User: The target is an EfeO-type cupredoxin-like domain-containing protein from Pseudomonadota.

Target sequence: MRDTTGVSRMRFVSVVSPLWLAACVFVPHAQAQDPVHLEVRDHHFTPDHFTVPAGQRFLIVLDNHDDTTDEFESYDLKFEKIVVPGGTITVHAGPLHPGTYKFFDDYHPDQATGTVTVTQEP

Starting antibody Fv, numbered sequentially along each chain: VH: EVQLVQSGAEVKKPGSSVKVSCKASGGTFNKDVYSWVRQAPGQGLEWMGGIFPGLDTINYAQKFQGRVTITADESTSTAYMELSSLRSEDTAVYYCARFFLTEDKGGTSWGQGTLVTVSS VL: NFMLTQPHSVSESPGKTVTISCTRSSGSSSNLDIYWYQQRPGSAPTTVIYRNDKRASGVPDRFSGSIDSSSNSASLTISGLKTEDEADYYCQSQDRDTFYAVFGGGTKLTVL

The two are predicted to dock like this:
């Protein structure tokens, strides 16, 4: 009787801790926010205002529905992206402190403006 | 006021290269399209290529592919066109043109032209 | 790749109307804009019409541009012709996304 398989089973039970593996698997990453969708049309942003929670990264996806080149720019958020007619761009934003942040289209700065309000979650 | 000012006339030998500059003033340099257009004596306008610095988009006419290089320097608001392997048929006036992308700027502005003469 | 065809020359009397055509040889025009330029002898070109039908700053309203997608053509119309309108006229297409451009061969307008 050279079979020690029963002793091996008891050794492996103590080495393989389901709690330890469960703890590793339960290291959640912060879930990505759903992208914020904007349009520019007739030289106006739609929506021209939106709200996001503080302390989170998020994406802004902008569709240009004009037949001319437009731009998504913010001094406050520190980005500037040109978008061709009918094109789509994606901008990475945040994490941000609570406050109001301005954006605009420098091809139509008097007409195409908007804001982001960043709030603390309850 | 928006202006395009090109570098002066040049006389070149066959097989050499020429680099023409186009300095833009007024507006925002990287938000417009800059094209290079040439006109041989007694001939029509011929598009060579163009650049949109804000998107890093560069295109060349097929005829000039491999011989022309178009660049832009945002820090000096200057566009450049370099034509290599010059031949006598490259003798022409070379224009830069600025295509404004906003409706209120009225479309296109032209430089004064640069005469490039290729002769032995 | 396509070509833009213009008549080599057109002529008309002062006070009359002239139309200069610009016809694309092939393909769809849905993503193209048309520009029109005036060039007098010894001078750089100047813009008359941009983005199909918009007059450049300082251009009289007797100049107009139009497009006809069904015939792949564009037109520059000059009404109330004046002797100062005598010049070469070029059409140009521009792709809205790539900004690739094609020039027509030019049309010499004579005002008799």
């Amino acid at each position: 009787m050279r079979d020690t398989t029963g002793v091996s089973r008891m050794r492996f039970v103590s080495v393989v801790s389901p709690l330890w593996l469960a703890a590793c698997v339960f290291v959640p990453h912060a879930q990505a926010q759903d992208p914020v969708h904007l349009e520019v049309r007739d030289h106006h942003f739609t929506p021209d205002h939106f709200t996001v929670p503080a302390g989170q990264r998020f994406l802004i996806v902008l569709d240009n529905h004009d037949d001319t080149t437009d731009e998504f720019e913010s001094y406050d958020l520190k980005f500037e992206k040109i978008v061709v007619p009918g094109g789509t761009i994606t901008v990475h934003a945040g994490p941000l402190h609570p406050g109001t942040y301005k954006f605009f289209d420098d091809y139509h700065p008097d007409q195409a403006t908007g804001t982001v309000t960043v709030t603390q979650e309850p | 006021e928006v202006q395009l000012v090109q570098s002066g006339a040049e006389v070149k030998k066959p097989g050499s290269s020429v680099k023409v500059s186009c300095k833009a003033s007024g507006g925002t340099f990287n938000k417009d399209v800059y094209s290079w257009v040439r006109q041989a004596p007694g001939q029509g306008l011929e598009w060579m290529g163009g650049i949109f610095p804000g998107l890093d988009t560069i295109n060349y006419a097929q005829k000039f592919q491999g011989r022309v290089t178009i660049t832009a320097d945002e820090s000096t608001s200057t566009a450049y066109m370099e034509l290599s392997s010059l031949r006598s048929e490259d003798t022409a006036v070379y224009y830069c043109a600025r295509f404004f992308l906003t409706e209120d700027k009225g479309g296109t502005s032209w430089g004064q032209g640069t005469l490039v003469t290729v002769s032995s | 790749n396509f070509m833009l065809t213009q008549p080599h020359s057109v002529s008309e009397s002062p006070g009359k109307t002239v139309t200069i055509s610009c016809t694309r040889s092939s393909g769809s025009s849905s993503n193209l804009d048309i520009y029109w330029y005036q060039q007098r002898p010894g001078s750089a070109p100047t813009t008359v019409i941009y983005r199909n039908d918009k007059r450049a700053s300082g251009v009289p309203d007797r100049f107009s541009g139009s497009i006809d997608s069904s015939s792949n053509s564009a037109s520059l119309t000059i009404s109330g012709l004046k002797t100062e309108d005598e010049a070469d006229y070029y059409c140009q297409s521009q792709d809205r996304d790539t900004f690739y451009a094609v020039f027509g061969g030019g049309t010499k307008l004579t005002v008799l």

Reply: All structures and effects discussed here are a structural model's predictions, plausible but not verified by experiment.

User: The first round is light R96→Y in CDR-L3, where the arginine only grazes target D67 and P85. What happens?

Reply: The substitution is predicted to be deleterious. The variant cannot be placed reliably on the target, so its contacts offer no explanation.

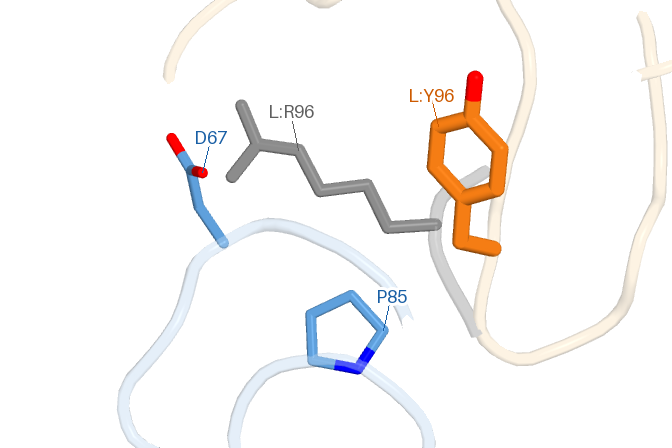
Light R96→Y overlaid on the earlier pose near target D67 and P85, with the old side chain gray, the new one orange and target residues blue. Throughout, dashed lines are the polar contacts of just the one model drawn; only those that persist from model to model count as bonds in the text.

User: Heavy T102 in CDR-H3 rests against target Y107. What about T102→V?

Reply: It scores below the starting design, and its pose is uncertain. Valine is about the size of threonine, so losing the hydroxyl without gaining reach may be a poor trade.

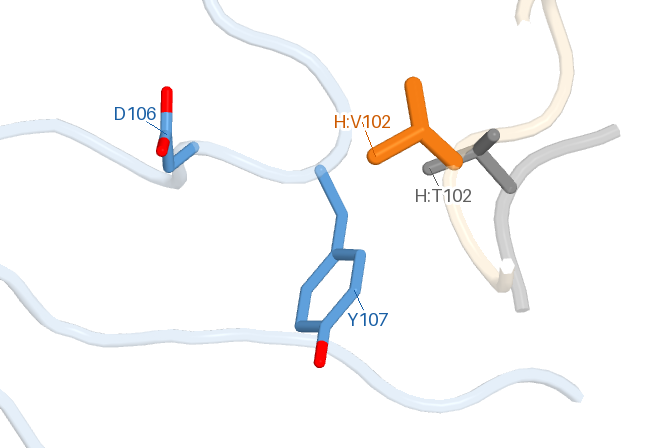
Heavy T102→V beside target D106 and Y107.

User: Light F99 in CDR-L3 brushes target T69. How does F99→Q fare?

Reply: It is predicted to be deleterious. No dependable pose emerges, though the ring may support the loop in a way flexible glutamine cannot.

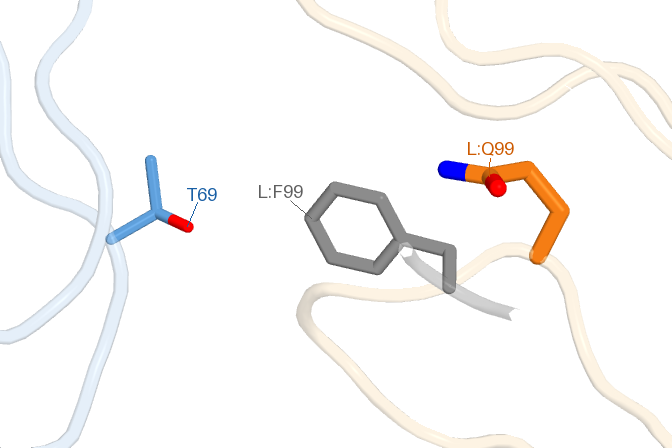
Light F99→Q beside target T69.

User: Next is heavy L101→I in CDR-H3. The leucine lies against target T69 and Y107.

Reply: This scores below the start. The new contacts are unresolved, but branching closer to the backbone could make isoleucine an awkward fit.

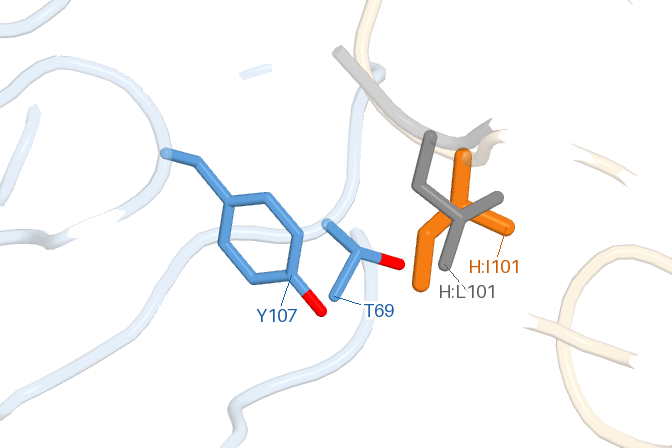
Heavy L101→I with target T69 and Y107.

User: Back at light F99, with its faint contact to target T69, what does F99→Y do?

Reply: It is predicted to be neutral, so the start remains the working design. Tyrosine keeps the ring and adds a hydrogen bond to target T69, which may only repay the cost of taking its hydroxyl out of water.

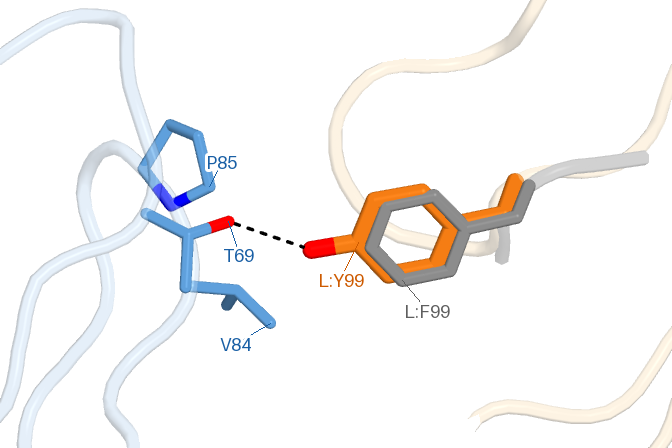
Light F99→Y with target T69, V84 and P85.

User: Heavy K31 in CDR-H1 forms salt bridges with target E71, E73, E80 and D106, and meets target Y107 through packing and a backbone hydrogen bond. What about K31→I?

Reply: The variant scores below the working design and has no reliable pose. Isoleucine probably leaves that cluster of acids without a balancing charge.

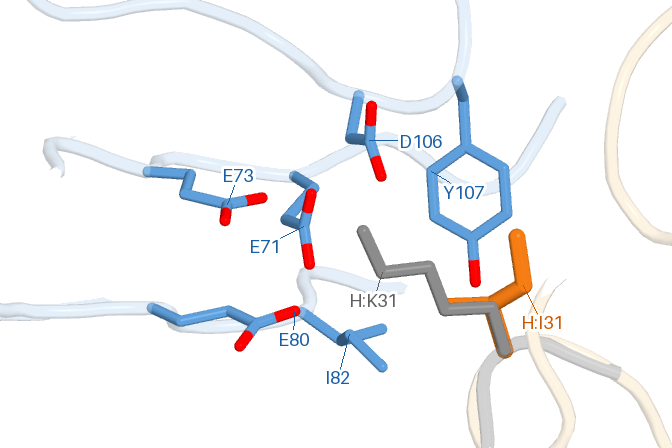
Heavy K31→I overlaid on the earlier pose, with target E71, E73, E80, D106 and Y107.

User: Light D97 in CDR-L3 just reaches target V84 and P85. How does D97→I compare?

Reply: It scores far above the start and becomes the working design. Isoleucine settles against target V84, while heavy T102 loses its packing with target Y107. Removing a charge from beside a nonpolar patch is a plausible source of the gain.

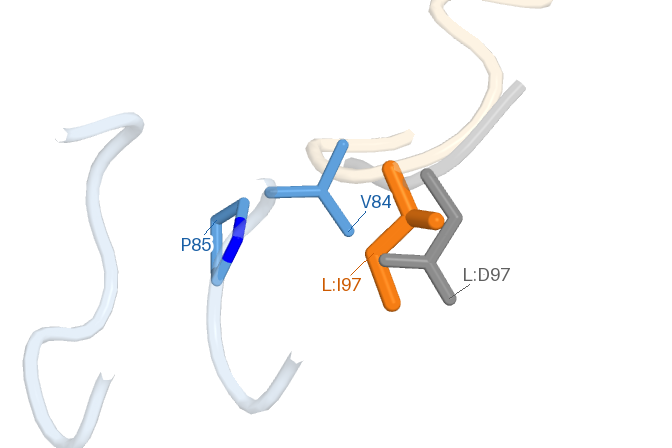
Light D97→I with target V84 and P85.

User: In this design heavy K31 keeps its bonds and packs against target E71, D106 and Y107. What does K31→N do?

Reply: It is predicted to be strongly deleterious, with no trustworthy pose. Asparagine is polar but short and uncharged, which suggests polarity alone cannot satisfy the acids.

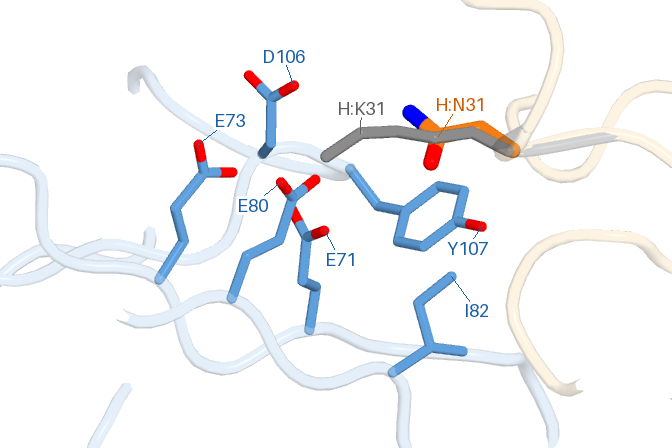
Heavy K31→N overlaid on the earlier pose, with target E71, E73, E80, D106 and Y107.

User: Light R96 now leans on target D67. What about R96→E?

Reply: That scores far below the working design. Glutamate only skims target T69 and P85. The salt bridge from light R51 to target D67 disappears, as does packing of heavy F52 with target T69 and light I97 with target V84, although heavy T102 regains target Y107. Repulsion from target D67 may shift the interface.

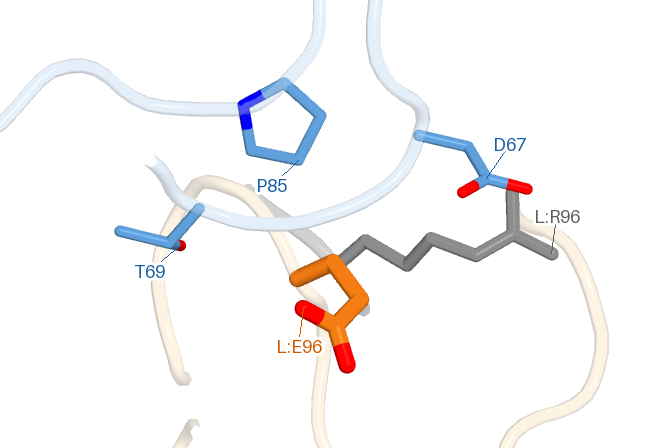
Light R96→E with target D67, T69 and P85.

User: The next round is heavy L101→W, replacing the leucine against target T69 and Y107.

Reply: The substitution is predicted to be deleterious. Tryptophan holds target Y107 but loses T69, perhaps because its rigid bulk cannot sit where leucine does.

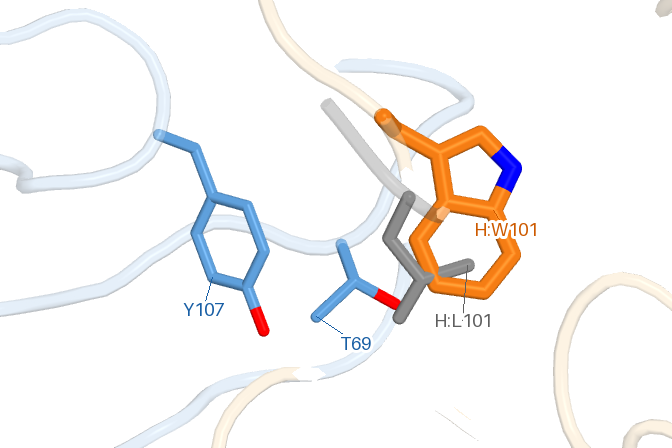
Heavy L101→W with target T69 and Y107.

User: Heavy T102 now makes only glancing contact with target Y107. How does T102→F fare?

Reply: It is predicted to be beneficial and joins light I97 in the working design. Phenylalanine packs against target D106 and Y107. Its broad ring seems to outweigh the loss of heavy K31's packing with target D106 and light R51's salt bridge to target D67.

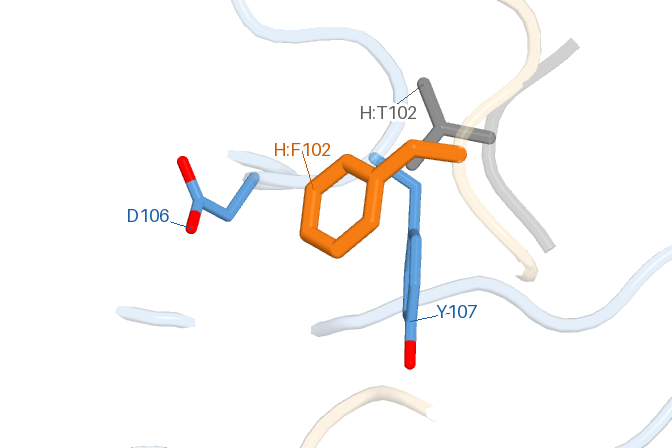
Heavy T102→F with target D106 and Y107.

User: Heavy K31 still has its salt bridges and backbone hydrogen bond, and packs against target E71, E80 and Y107. What about K31→R?

Reply: It scores far below the working design. Arginine keeps those bonds, and heavy E103 gains a hydrogen bond to target H43, but packing is lost between heavy position 31 and target E80, and between heavy F102 and target D106. These changes hardly explain so large a drop, though arginine's wider tip may fit poorly.

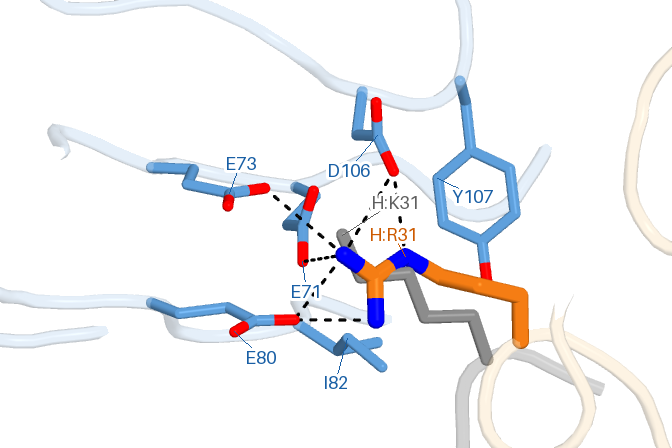
Heavy K31→R with target E71, E73, E80, D106 and Y107.

User: And heavy K31→V, replacing that same lysine among the target's acids?

Reply: This is predicted to be strongly deleterious, and the complex has no settled pose. Valine likely lacks both the charge and the length for this site.

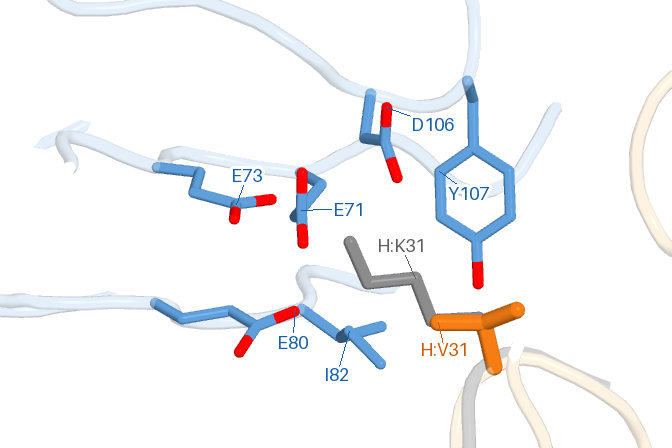
Heavy K31→V overlaid on the earlier pose, with target E71, E73, E80, D106 and Y107.

User: Light I97 sits against target V84. What does I97→S do?

Reply: It is predicted to be neutral, and isoleucine stays. Serine only grazes target V84 and P85, and heavy F52 loses its packing with target T69. This suggests the earlier gain here owes more to removing aspartate than to adding hydrophobic contact.

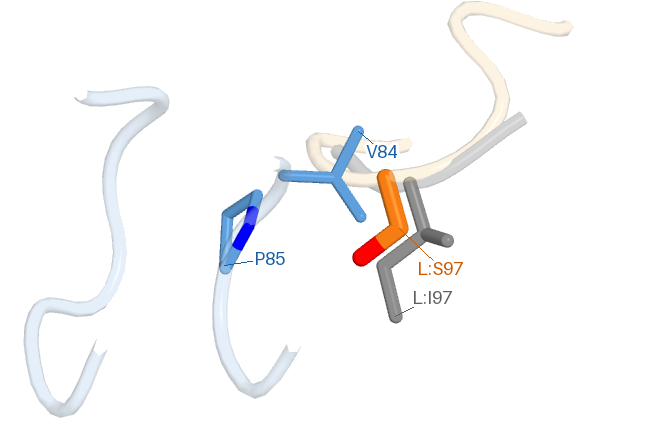
Light I97→S with target V84 and P85.

User: Light Q94 in CDR-L3 has no consistent contact with the target. What about Q94→F?

Reply: It scores below the working design. Phenylalanine makes no lasting contact either, and packing is lost between heavy F52 and target T69, heavy F102 and target D106, and light I97 and target V84. The ring may disturb how the loops sit together.

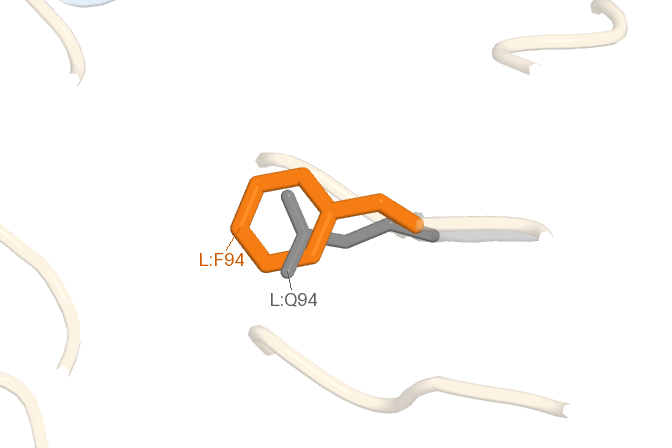
Light Q94→F, with no target residue near enough to show.

User: Heavy N30 in CDR-H1 lightly contacts target E80 and I82. How does N30→R compare?

Reply: It scores above the working design and is kept. Arginine forms a salt bridge with target E80, probably complementing the acidic patch that heavy K31 already engages.

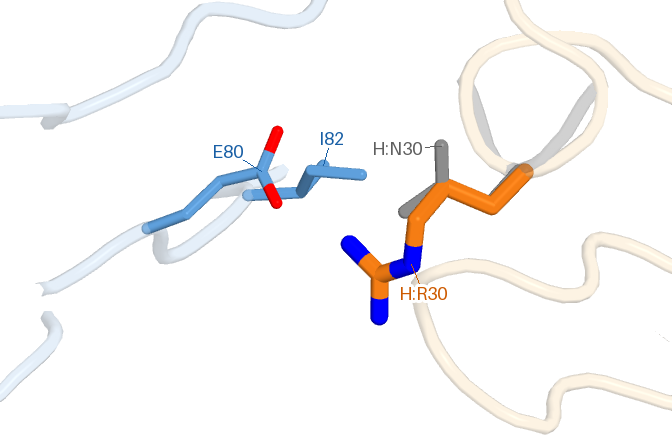
Heavy N30→R with target E80 and I82.

User: Which design ranks highest overall?

Reply: The one combining heavy N30→R/T102→F with light D97→I. It scores far above the start, and its interface is predicted with confidence.

Its sequence: VH: EVQLVQSGAEVKKPGSSVKVSCKASGGTFRKDVYSWVRQAPGQGLEWMGGIFPGLDTINYAQKFQGRVTITADESTSTAYMELSSLRSEDTAVYYCARFFLFEDKGGTSWGQGTLVTVSS VL: NFMLTQPHSVSESPGKTVTISCTRSSGSSSNLDIYWYQQRPGSAPTTVIYRNDKRASGVPDRFSGSIDSSSNSASLTISGLKTEDEADYYCQSQDRITFYAVFGGGTKLTVL

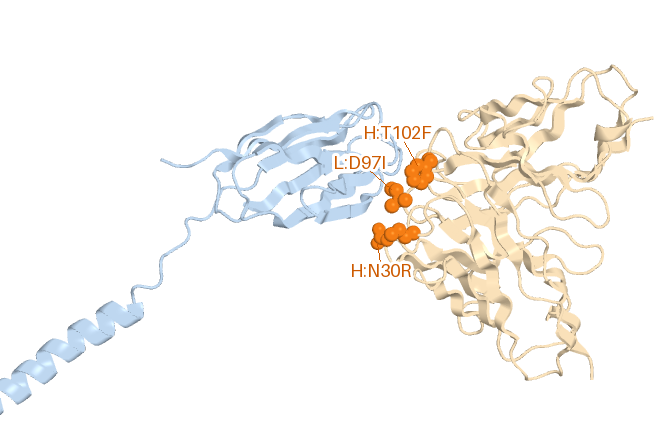
The whole final complex, with the target pale blue, the binder pale orange and side chains that differ from the start as orange spheres.

User: What does this target want from a binder?

Reply: The predictions favor positive charge facing target E71, E73, E80 and D106. Lysine at heavy 31 is central, since isoleucine, asparagine, valine and even arginine score below it. Arginine does help next door at heavy 30.

Around that site they favor well-fitted nonpolar packing: leucine at heavy 101 against target T69 and Y107, and phenylalanine at heavy 102 against target D106 and Y107. Heavy F52 and L55 cover target I82, and heavy E103 meets target H108, though no round varies them.

On the light chain they favor arginine at 96 near target D67, an uncharged residue such as isoleucine or serine at 97 beside target V84 and P85, and an aromatic ring at 99. They argue against glutamate at light 96, aspartate at light 97, glutamine at light 99 and phenylalanine at light 94, as well as isoleucine or tryptophan at heavy 101 and valine at heavy 102.